The target is a phage cell wall peptidase of the NlpC/P60 family, from Sphingomonadales; the sequence shown may be one domain of it.

Target sequence: MRDAIVAEARSWIGTPFHWEASVKGVGCDCKGLVAGVARALGLTEAESVFARATAYHRSIDAAYLRQGLAALFDQAEEARPGDVLLLRVGGKAQHLAILTEPGRMIHTYGKGPKCVVEVPMGAIWCAAIDSSWAWRTHNVD

Starting nanobody, the first working design, numbered straight along the chain: EVQLVESGGGVVQPGGSLRLSCVASRIIVSKRLMAWYRQTPGNQRDWLATITPVGRLYYADSVKGRFTVSRDNAKNTVYLQMNSLRPEDTALYYCRDDFREYWGQGTLVTVSS

Predicted starting complex, target first:
Amino acid sequence: MRDAIVAEARSWIGTPFHWEASVKGVGCDCKGLVAGVARALGLTEAESVFARATAYHRSIDAAYLRQGLAALFDQAEEARPGDVLLLRVGGKAQHLAILTEPGRMIHTYGKGPKCVVEVPMGAIWCAAIDSSWAWRTHNVD
Amino acid sequence: EVQLVESGGGVVQPGGSLRLSCVASRIIVSKRLMAWYRQTPGNQRDWLATITPVGRLYYADSVKGRFTVSRDNAKNTVYLQMNSLRPEDTALYYCRDDFREYWGQGTLVTVSS
């Protein structure tokens, strides 16, 4: 599963940043990227939570992100490829990325690269990790 | 209990082709994240290909363009079509339900002259 998550996340590279969007090649924000990966894997509950629009705020509620992660993901002590990273920005855990390889992540950020990129995690991003989250699957039978 | 039964392995010459089958019981393959892996002696299992419930396909770079994953929902079966086989493709091939981490027993593929 981790390999398919990383492969799907990489297929979003170049998607422009747009608040509350989740359309590959057209627009997404950090949670819309997570929703897009969930959609491609058929993880409908995770897609629903992270695709949800909160359009009137134009900001990401840290409590909302943590609630969605706690409900649908398993918190990991050590991040592995495919895990979702909850990252601090401005002292708040309000940003999401997907780990691809040790020391590399995929994300999109409205105040940084205004599209989906895969970047090395320098000291700043490594220090910003609040928590790491492994994708939970459910038995659909 | 869930069972995944791989078949179609055998001995083939370089440049040849094989089609592996994975017949599932007690799960519905069209609702699962189904994957193929292979293992050589003394090594970990390497991911090869995945088919998702929505029909998305993913391949490892080492097999992209040579291997094709597919499924037949009526037969509850996942396939791996392997073309342009090479000696380094010699391995034990496994089918897996990646949602619940169920493994098959494997089928042996030997590529040799």

Everything said here about structure and binding is computed, from predicted complexes judged at their binding interface, and none of it has been measured.

Q: Take a variant with two mutations, Arg26 to Lys in CDR1 and Phe99 to Val in CDR3. In the working design, the binder's Arg26 has no steady contact with the target, while Phe99 lies against the target's Met1, Leu43 and Thr137 and makes a backbone hydrogen bond to Thr137. Does this pair of mutations reduce binding to the target?

A: Yes, the prediction is that it reduces it, and by a lot, so the working design stays as it is. The model no longer settles on a clear way for the two proteins to dock, so no new contacts can be read. Valine is much smaller than phenylalanine and probably covers less of the target's surface, though the two mutations were not separated.

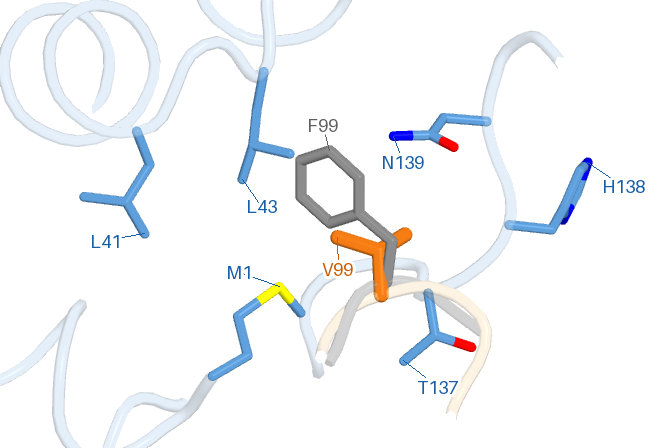
Phe99 to Val in close-up, with the old side chain in gray, the new one in orange and the target's residues, including Met1, Leu43 and Thr137, in blue. These views use one predicted model apiece and draw its polar contacts as dashes; the text follows the consensus of the predictions, so the two can differ.

Q: Thr52, in CDR2, sits over the target's Ala40 and Leu41, and its side chain hydrogen-bonds to the backbone of Ala40. Is binding lost with Thr52 to Lys?

A: Yes, predicted binding declines sharply, and the working design is kept. The docking becomes uncertain, leaving nothing reliable to say about where Lys52 goes. A likely reason is size: lysine is far longer than threonine, at a spot where a small side chain sits close to the target.

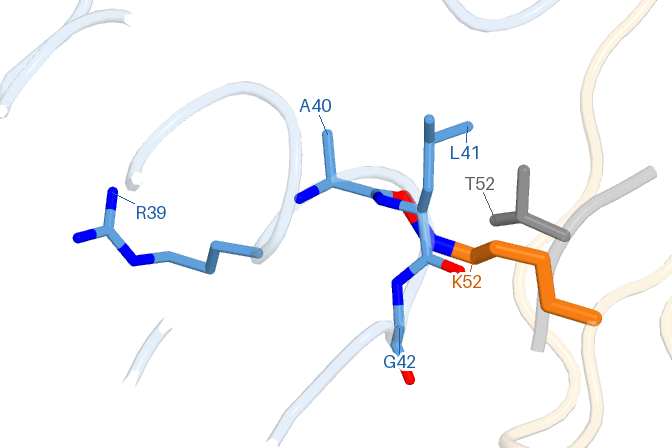
Thr52 to Lys, shown with the target's Arg39, Ala40, Leu41 and Gly42.

Q: Another variant combines Ile27 to Val in CDR1 with Phe99 to Ala in CDR3. Ile27 has no lasting contact with the target; Phe99 covers Met1, Leu43 and Thr137 and holds its backbone hydrogen bond to Thr137. If we make both mutations, do we lose affinity?

A: Yes, affinity is expected to fall, plainly though not drastically, and the working design does not change. Once again the model gives no dependable pose. Alanine keeps almost nothing of phenylalanine's bulk, which may leave Met1 and its neighbors poorly covered, but Ile27 to Val could contribute too.

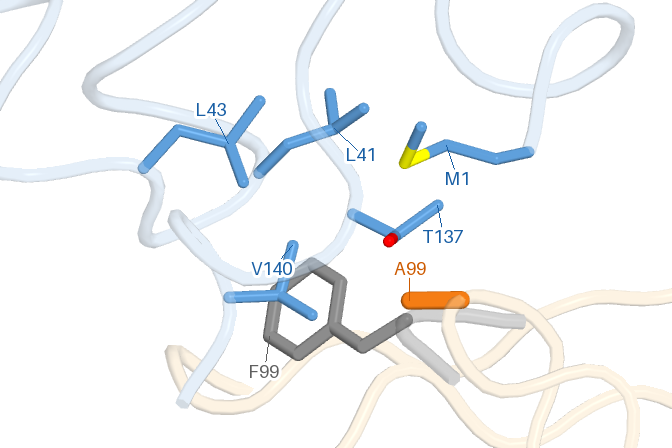
Phe99 to Ala, shown with the target's Met1, Leu41, Leu43, Thr137 and Val140.

Q: Lys31, in CDR1, is at the edge of the interface, only grazing the target's Val140 and Asp141. Does Lys31 to Tyr reduce binding to the target?

A: Yes, the model has it reducing binding by a wide margin, so the working design stands. No trustworthy arrangement emerges for Tyr31. The slight contacts of Lys31 do not explain so large a drop; the bulk of the tyrosine ring at this edge is one possible cause.

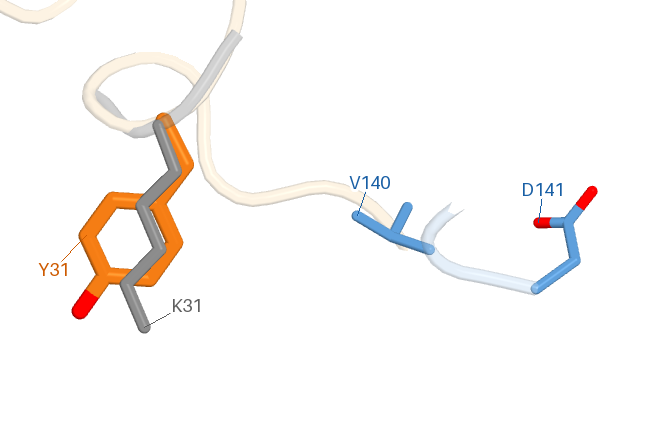
Lys31 to Tyr, shown with the target's Val140 and Asp141.

Q: Here Phe99 of CDR3 is changed alone. It rests on the target's Met1, Leu43 and Thr137, with a backbone hydrogen bond to Thr137. Is binding lost with Phe99 to Leu?

A: Yes, binding is predicted to decline, a clear loss but not one of the largest, and the working design carries on. The model cannot place the variant with confidence. Leucine is still greasy but smaller than phenylalanine, so it may fill this site less well.

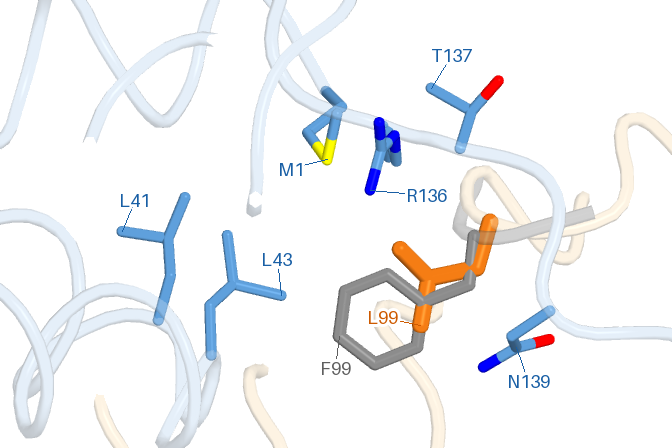
Phe99 to Leu, shown with the target's Met1, Leu41, Leu43, Arg136, Thr137 and Asn139.

Q: Two CDR2 residues change together: Val54 to Pro and Tyr58 to Ser. Val54 touches the target's Ala40. Tyr58 lies along a helix, against Ala4, Ala7 and Glu8, and hydrogen-bonds to Glu8. If we make this pair, do we lose affinity?

A: Yes, the computed affinity falls heavily, and the working design is unchanged. The variant has no well-defined pose. Serine is too small to cover the helix as tyrosine does, which probably hurts, but the stiff proline may matter as well, and the pair cannot tell us how much each costs.

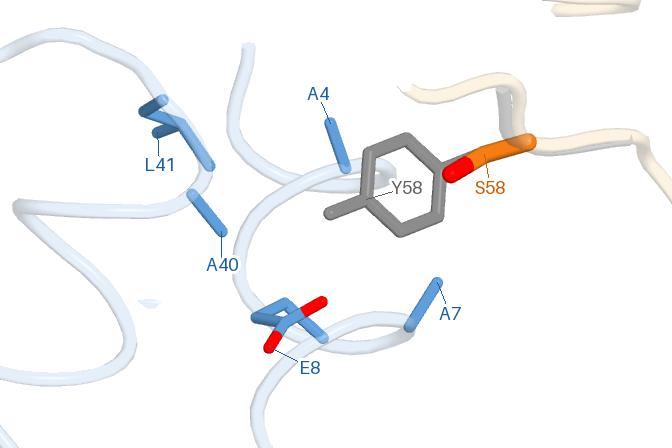
Tyr58 to Ser, with the variant laid onto the earlier design's pose, near the target's Ala4, Ala7, Glu8, Ala40 and Leu41.

Q: Leu33, in CDR1, fits against the target's Met1 and Leu41, both nonpolar. Does Leu33 to Tyr reduce binding to the target?

A: Yes, it is predicted to reduce it greatly, and the working design remains in place. The model loses its grip on how the proteins meet. Tyrosine is larger than leucine and carries a polar hydroxyl, so it may be a poor fit for this greasy spot.

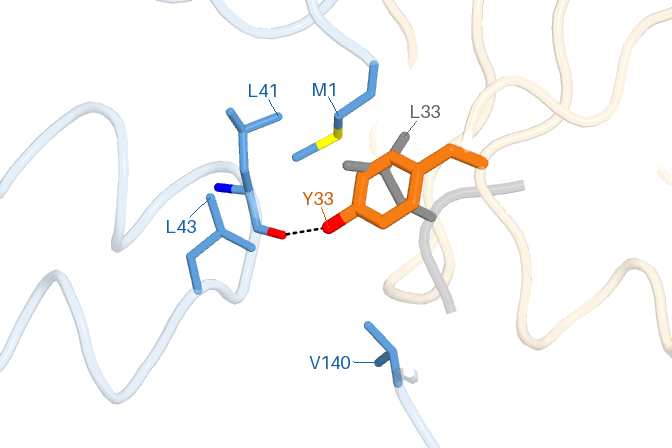
Leu33 to Tyr, shown with the target's Met1, Leu41, Leu43 and Val140.

Q: The next variant pairs Lys31 to Asn in CDR1 with Tyr58 to Leu in CDR2. Lys31 makes only slight contact with Val140 and Asp141, while Tyr58 covers Ala4, Ala7 and Glu8 and hydrogen-bonds to Glu8. Is binding lost with these two mutations?

A: No, the prediction is that it's gained, and this variant becomes the working design. Asn31 has no steady contact. Leu58 still covers Ala4, Ala7 and Glu8, without the hydrogen bond. Elsewhere on the binder, Trp47 now reaches Ala7 and Arg56 hydrogen-bonds to Ser11. A nonpolar leucine suits the two alanines, which may help, but the gain belongs to the pair.

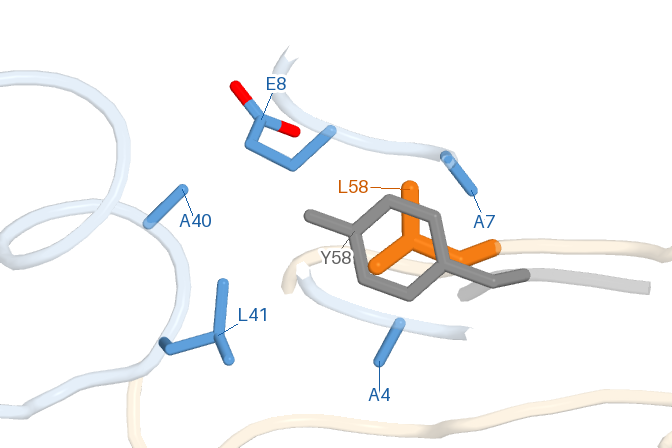
Tyr58 to Leu, shown with the target's Ala4, Ala7, Glu8, Ala40 and Leu41.

Q: Arg56, in CDR2, forms a salt bridge with the target's Glu8 and a hydrogen bond to Ser11, though it also sits near Lys24, which has the same charge. If we make Arg56 to Thr, do we lose affinity?

A: Yes, affinity is modelled as falling, by a plain amount, so the working design holds its place. Thr56 turns to Ala40 instead, touching it and hydrogen-bonding to its backbone. Threonine has no charge to pair with Glu8, and losing that salt bridge probably outweighs any relief near Lys24.

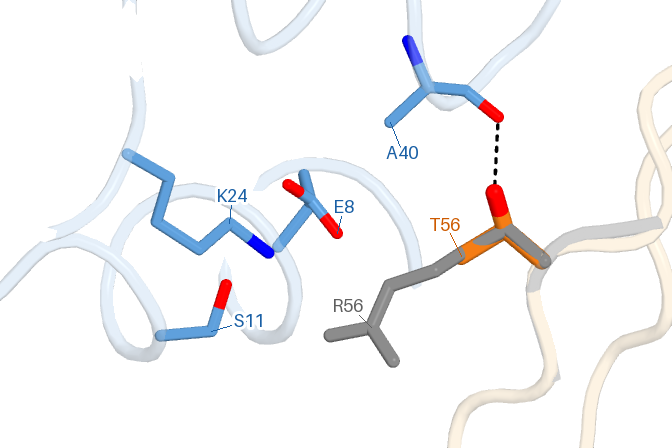
Arg56 to Thr, shown with the target's Glu8, Ser11, Lys24 and Ala40.

Q: Now Leu33 to Ile in CDR1 comes together with Pro53 to Ile in CDR2. Leu33 sits against Met1 and Leu41, and Pro53 against Gly42. Does this double mutation reduce binding to the target?

A: No, it is predicted to increase it, and the variant becomes the working design. Ile33 keeps both of its neighbors. Ile53 stays on Gly42 and adds a hydrogen bond, backbone to backbone, with Leu41, while Arg56 gives up its bond to Ser11. Isoleucine's backbone is freer to hydrogen-bond than proline's, a plausible source of the gain, though the two mutations were not tested apart.

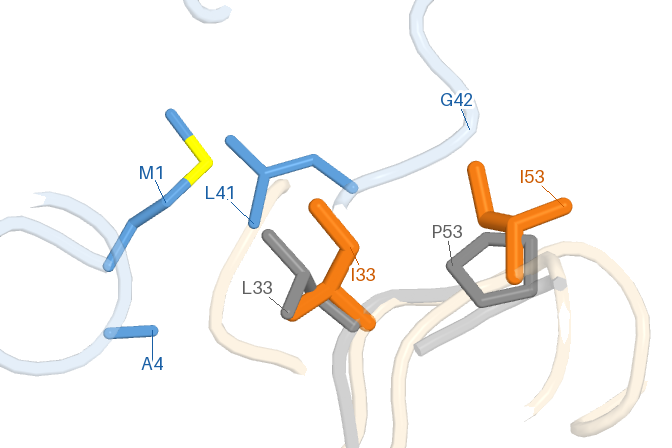
Leu33 to Ile and Pro53 to Ile, shown with the target's Met1, Ala4, Leu41 and Gly42.

Q: Two more CDR2 positions change at once, Thr50 to Val and Val54 to Leu. Thr50 touches the target's Ala4 and Val54 touches Ala40. Is binding lost with this pair?

A: Yes, predicted binding drops steeply, and the working design is retained. No clear pose comes out of the model. Both mutations look mild, and the earlier contacts do not explain such a large loss. Leucine's extra size beside Ala40 might be part of it.

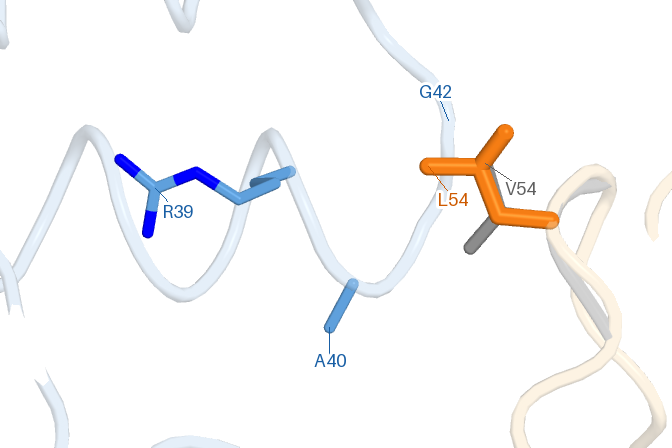
Val54 to Leu, with the variant laid onto the earlier design's pose, near the target's Arg39, Ala40 and Gly42.

Q: Leu58 of CDR2 covers Ala4, Ala7 and Glu8 on the target's helix. If we make Leu58 to Gly, do we lose affinity?

A: Yes, a large fall in affinity is expected, and the working design stays. The docking is no longer well defined. Glycine has no side chain to lay over the helix, and since this is the only mutation, the loss can be put down to position 58.

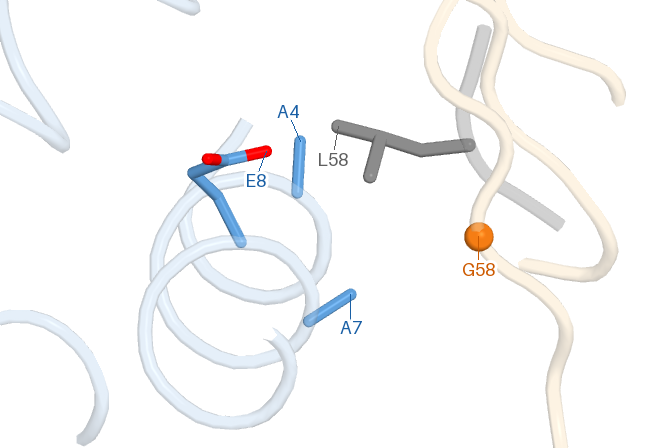
Leu58 to Gly, shown with the target's Ala4, Ala7 and Glu8.

Q: This variant joins Arg56 to Val with Leu58 to Glu, both in CDR2. Arg56 has its salt bridge with Glu8, a neighbor of like charge in Lys24, and contact with Ala40. Leu58 lies on Ala4, Ala7 and Glu8. Do these mutations reduce binding to the target?

A: Yes, the computed effect is a severe reduction, and the working design is not replaced. The model offers no firm placement. The variant removes a positive charge near Glu8 and adds a negative one, so repulsion is a likely cause, with the blame shared between the two.

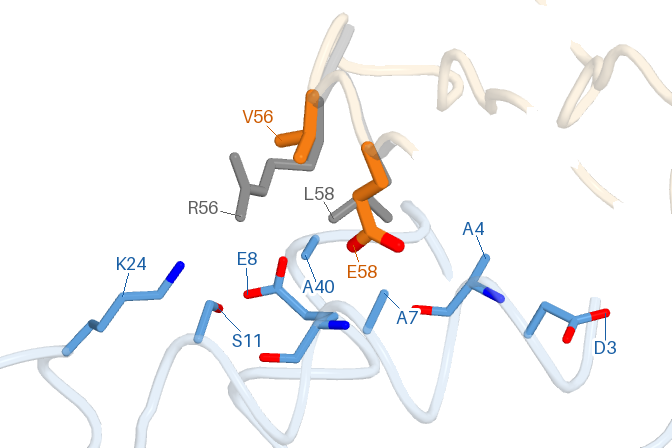
Arg56 to Val and Leu58 to Glu, with the variant laid onto the earlier design's pose, near the target's Glu8, Lys24, Ala4, Ala7 and Ala40.

Q: In the working design, Phe99 of CDR3 now lies against Met1, Thr137 and His138. Is binding lost with Phe99 to Arg?

A: No, it's gained, according to the prediction, and this variant becomes the working design. Arg99 touches Met1, Leu43 and Val140, its side chain hydrogen-bonds to the backbone of Arg136, and its backbone pairs with that of His138. Nearby, Arg100 meets Val140, Glu101 hydrogen-bonds to His138 and Arg56 regains its bond to Ser11, while Ile33 leaves Met1. Arginine is long and can hydrogen-bond, which probably lets it do more here than a purely greasy side chain.

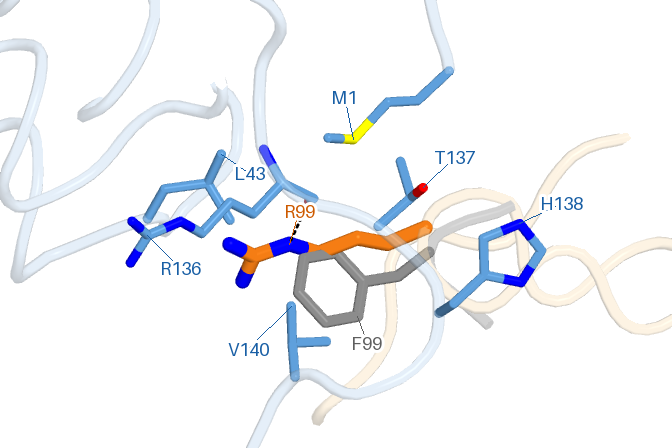
Phe99 to Arg, shown with the target's Met1, Leu43, Arg136, Thr137, His138 and Val140.

Q: Consider Ile33 to Val in CDR1 with Arg100 to Lys in CDR3. Ile33 rests on Leu41; Arg100 touches Val140 and forms a salt bridge with Asp141. If we make both, do we lose affinity?

A: Yes, affinity is predicted to fall a long way, and the working design is kept. Val33 shifts to Met1, and Lys100 hydrogen-bonds to the backbone of Val140 but has no salt bridge with Asp141. Arg99 and Glu101 also lose their contacts with His138. Lysine has the same charge as arginine, so charge alone does not explain the result; the wider loss of CDR3 contacts probably matters, and either mutation may be behind it.

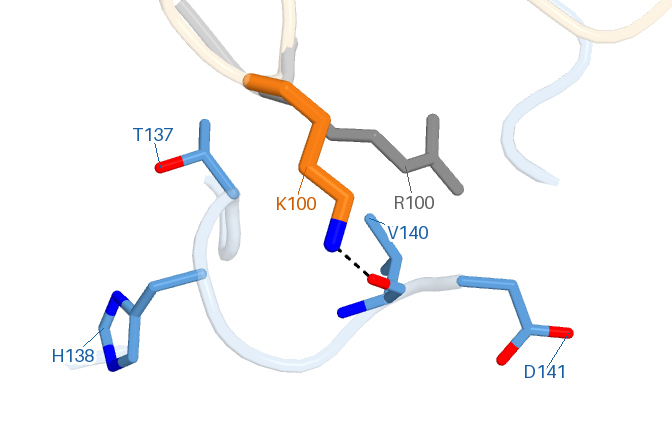
Arg100 to Lys, shown with the target's Thr137, His138, Val140 and Asp141.

Q: One more pair: Ile33 to Asp in CDR1 and Val54 to Trp in CDR2. Ile33 sits against Leu41 and Val54 against Ala40. Does this pair reduce binding to the target?

A: Yes, by a large margin in the model, and the working design is unchanged. The pose is lost. Asp33 would put a charge beside nonpolar Leu41, and Trp54 a very large ring beside small Ala40. Either could plausibly do harm, and the pair does not say which does more.

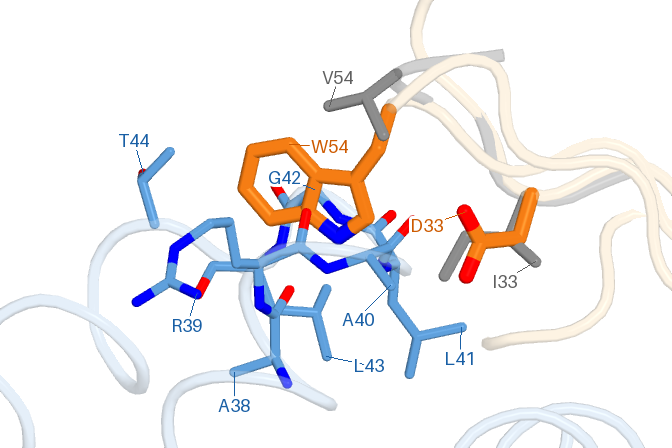
Ile33 to Asp and Val54 to Trp, with the variant laid onto the earlier design's pose, near the target's Ala40, Leu41, Arg39 and Gly42.

Q: Which design ends up best?

A: The one that gained Phe99 to Arg. It also carries Lys31 to Asn, Leu33 to Ile, Pro53 to Ile and Tyr58 to Leu, and it is predicted to bind far better than the starting nanobody, in a pose the model holds with confidence.

Final design: EVQLVESGGGVVQPGGSLRLSCVASRIIVSNRIMAWYRQTPGNQRDWLATITIVGRLLYADSVKGRFTVSRDNAKNTVYLQMNSLRPEDTALYYCRDDRREYWGQGTLVTVSS

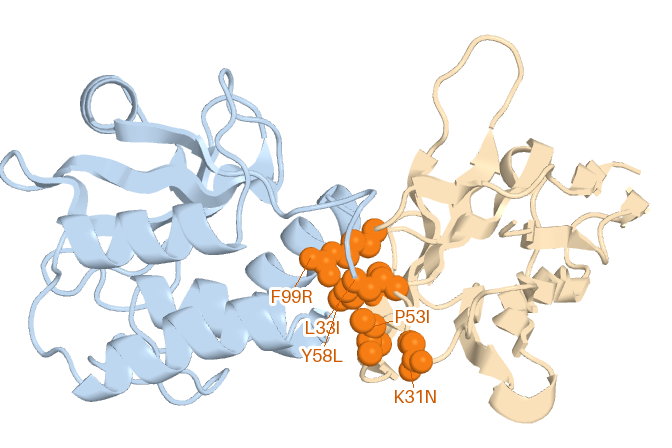
The whole final complex, with the target in pale blue, the binder in pale orange and the side chains that differ from the start as orange spheres.

Q: What does this target want from a binder?

A: The predictions favor a nonpolar, mid-sized side chain at position 58, over Ala4, Ala7 and Glu8: leucine does well, glycine fails on its own, and serine and glutamate fail in pairs. Position 56 wants a positive charge for Glu8, and arginine is the better choice there despite Lys24. Position 52 favors a small threonine that can bond to the backbone of Ala40, not a long lysine. At 33, leucine or isoleucine suits Leu41, whereas tyrosine does not; valine and aspartate appear only in losing pairs. Position 99 rewards a long arginine that can hydrogen-bond around Arg136 and His138, and smaller greasy residues do worse than phenylalanine. Arginine at 100, facing Asp141, and isoleucine at 53 both look worth keeping, though each was tested only alongside another mutation. The same doubt covers valine at 54, where proline, leucine and tryptophan all came in losing pairs, and threonine at 50. At 31, a bulky tyrosine is best avoided, while asparagine is at least tolerated alongside leucine at 58.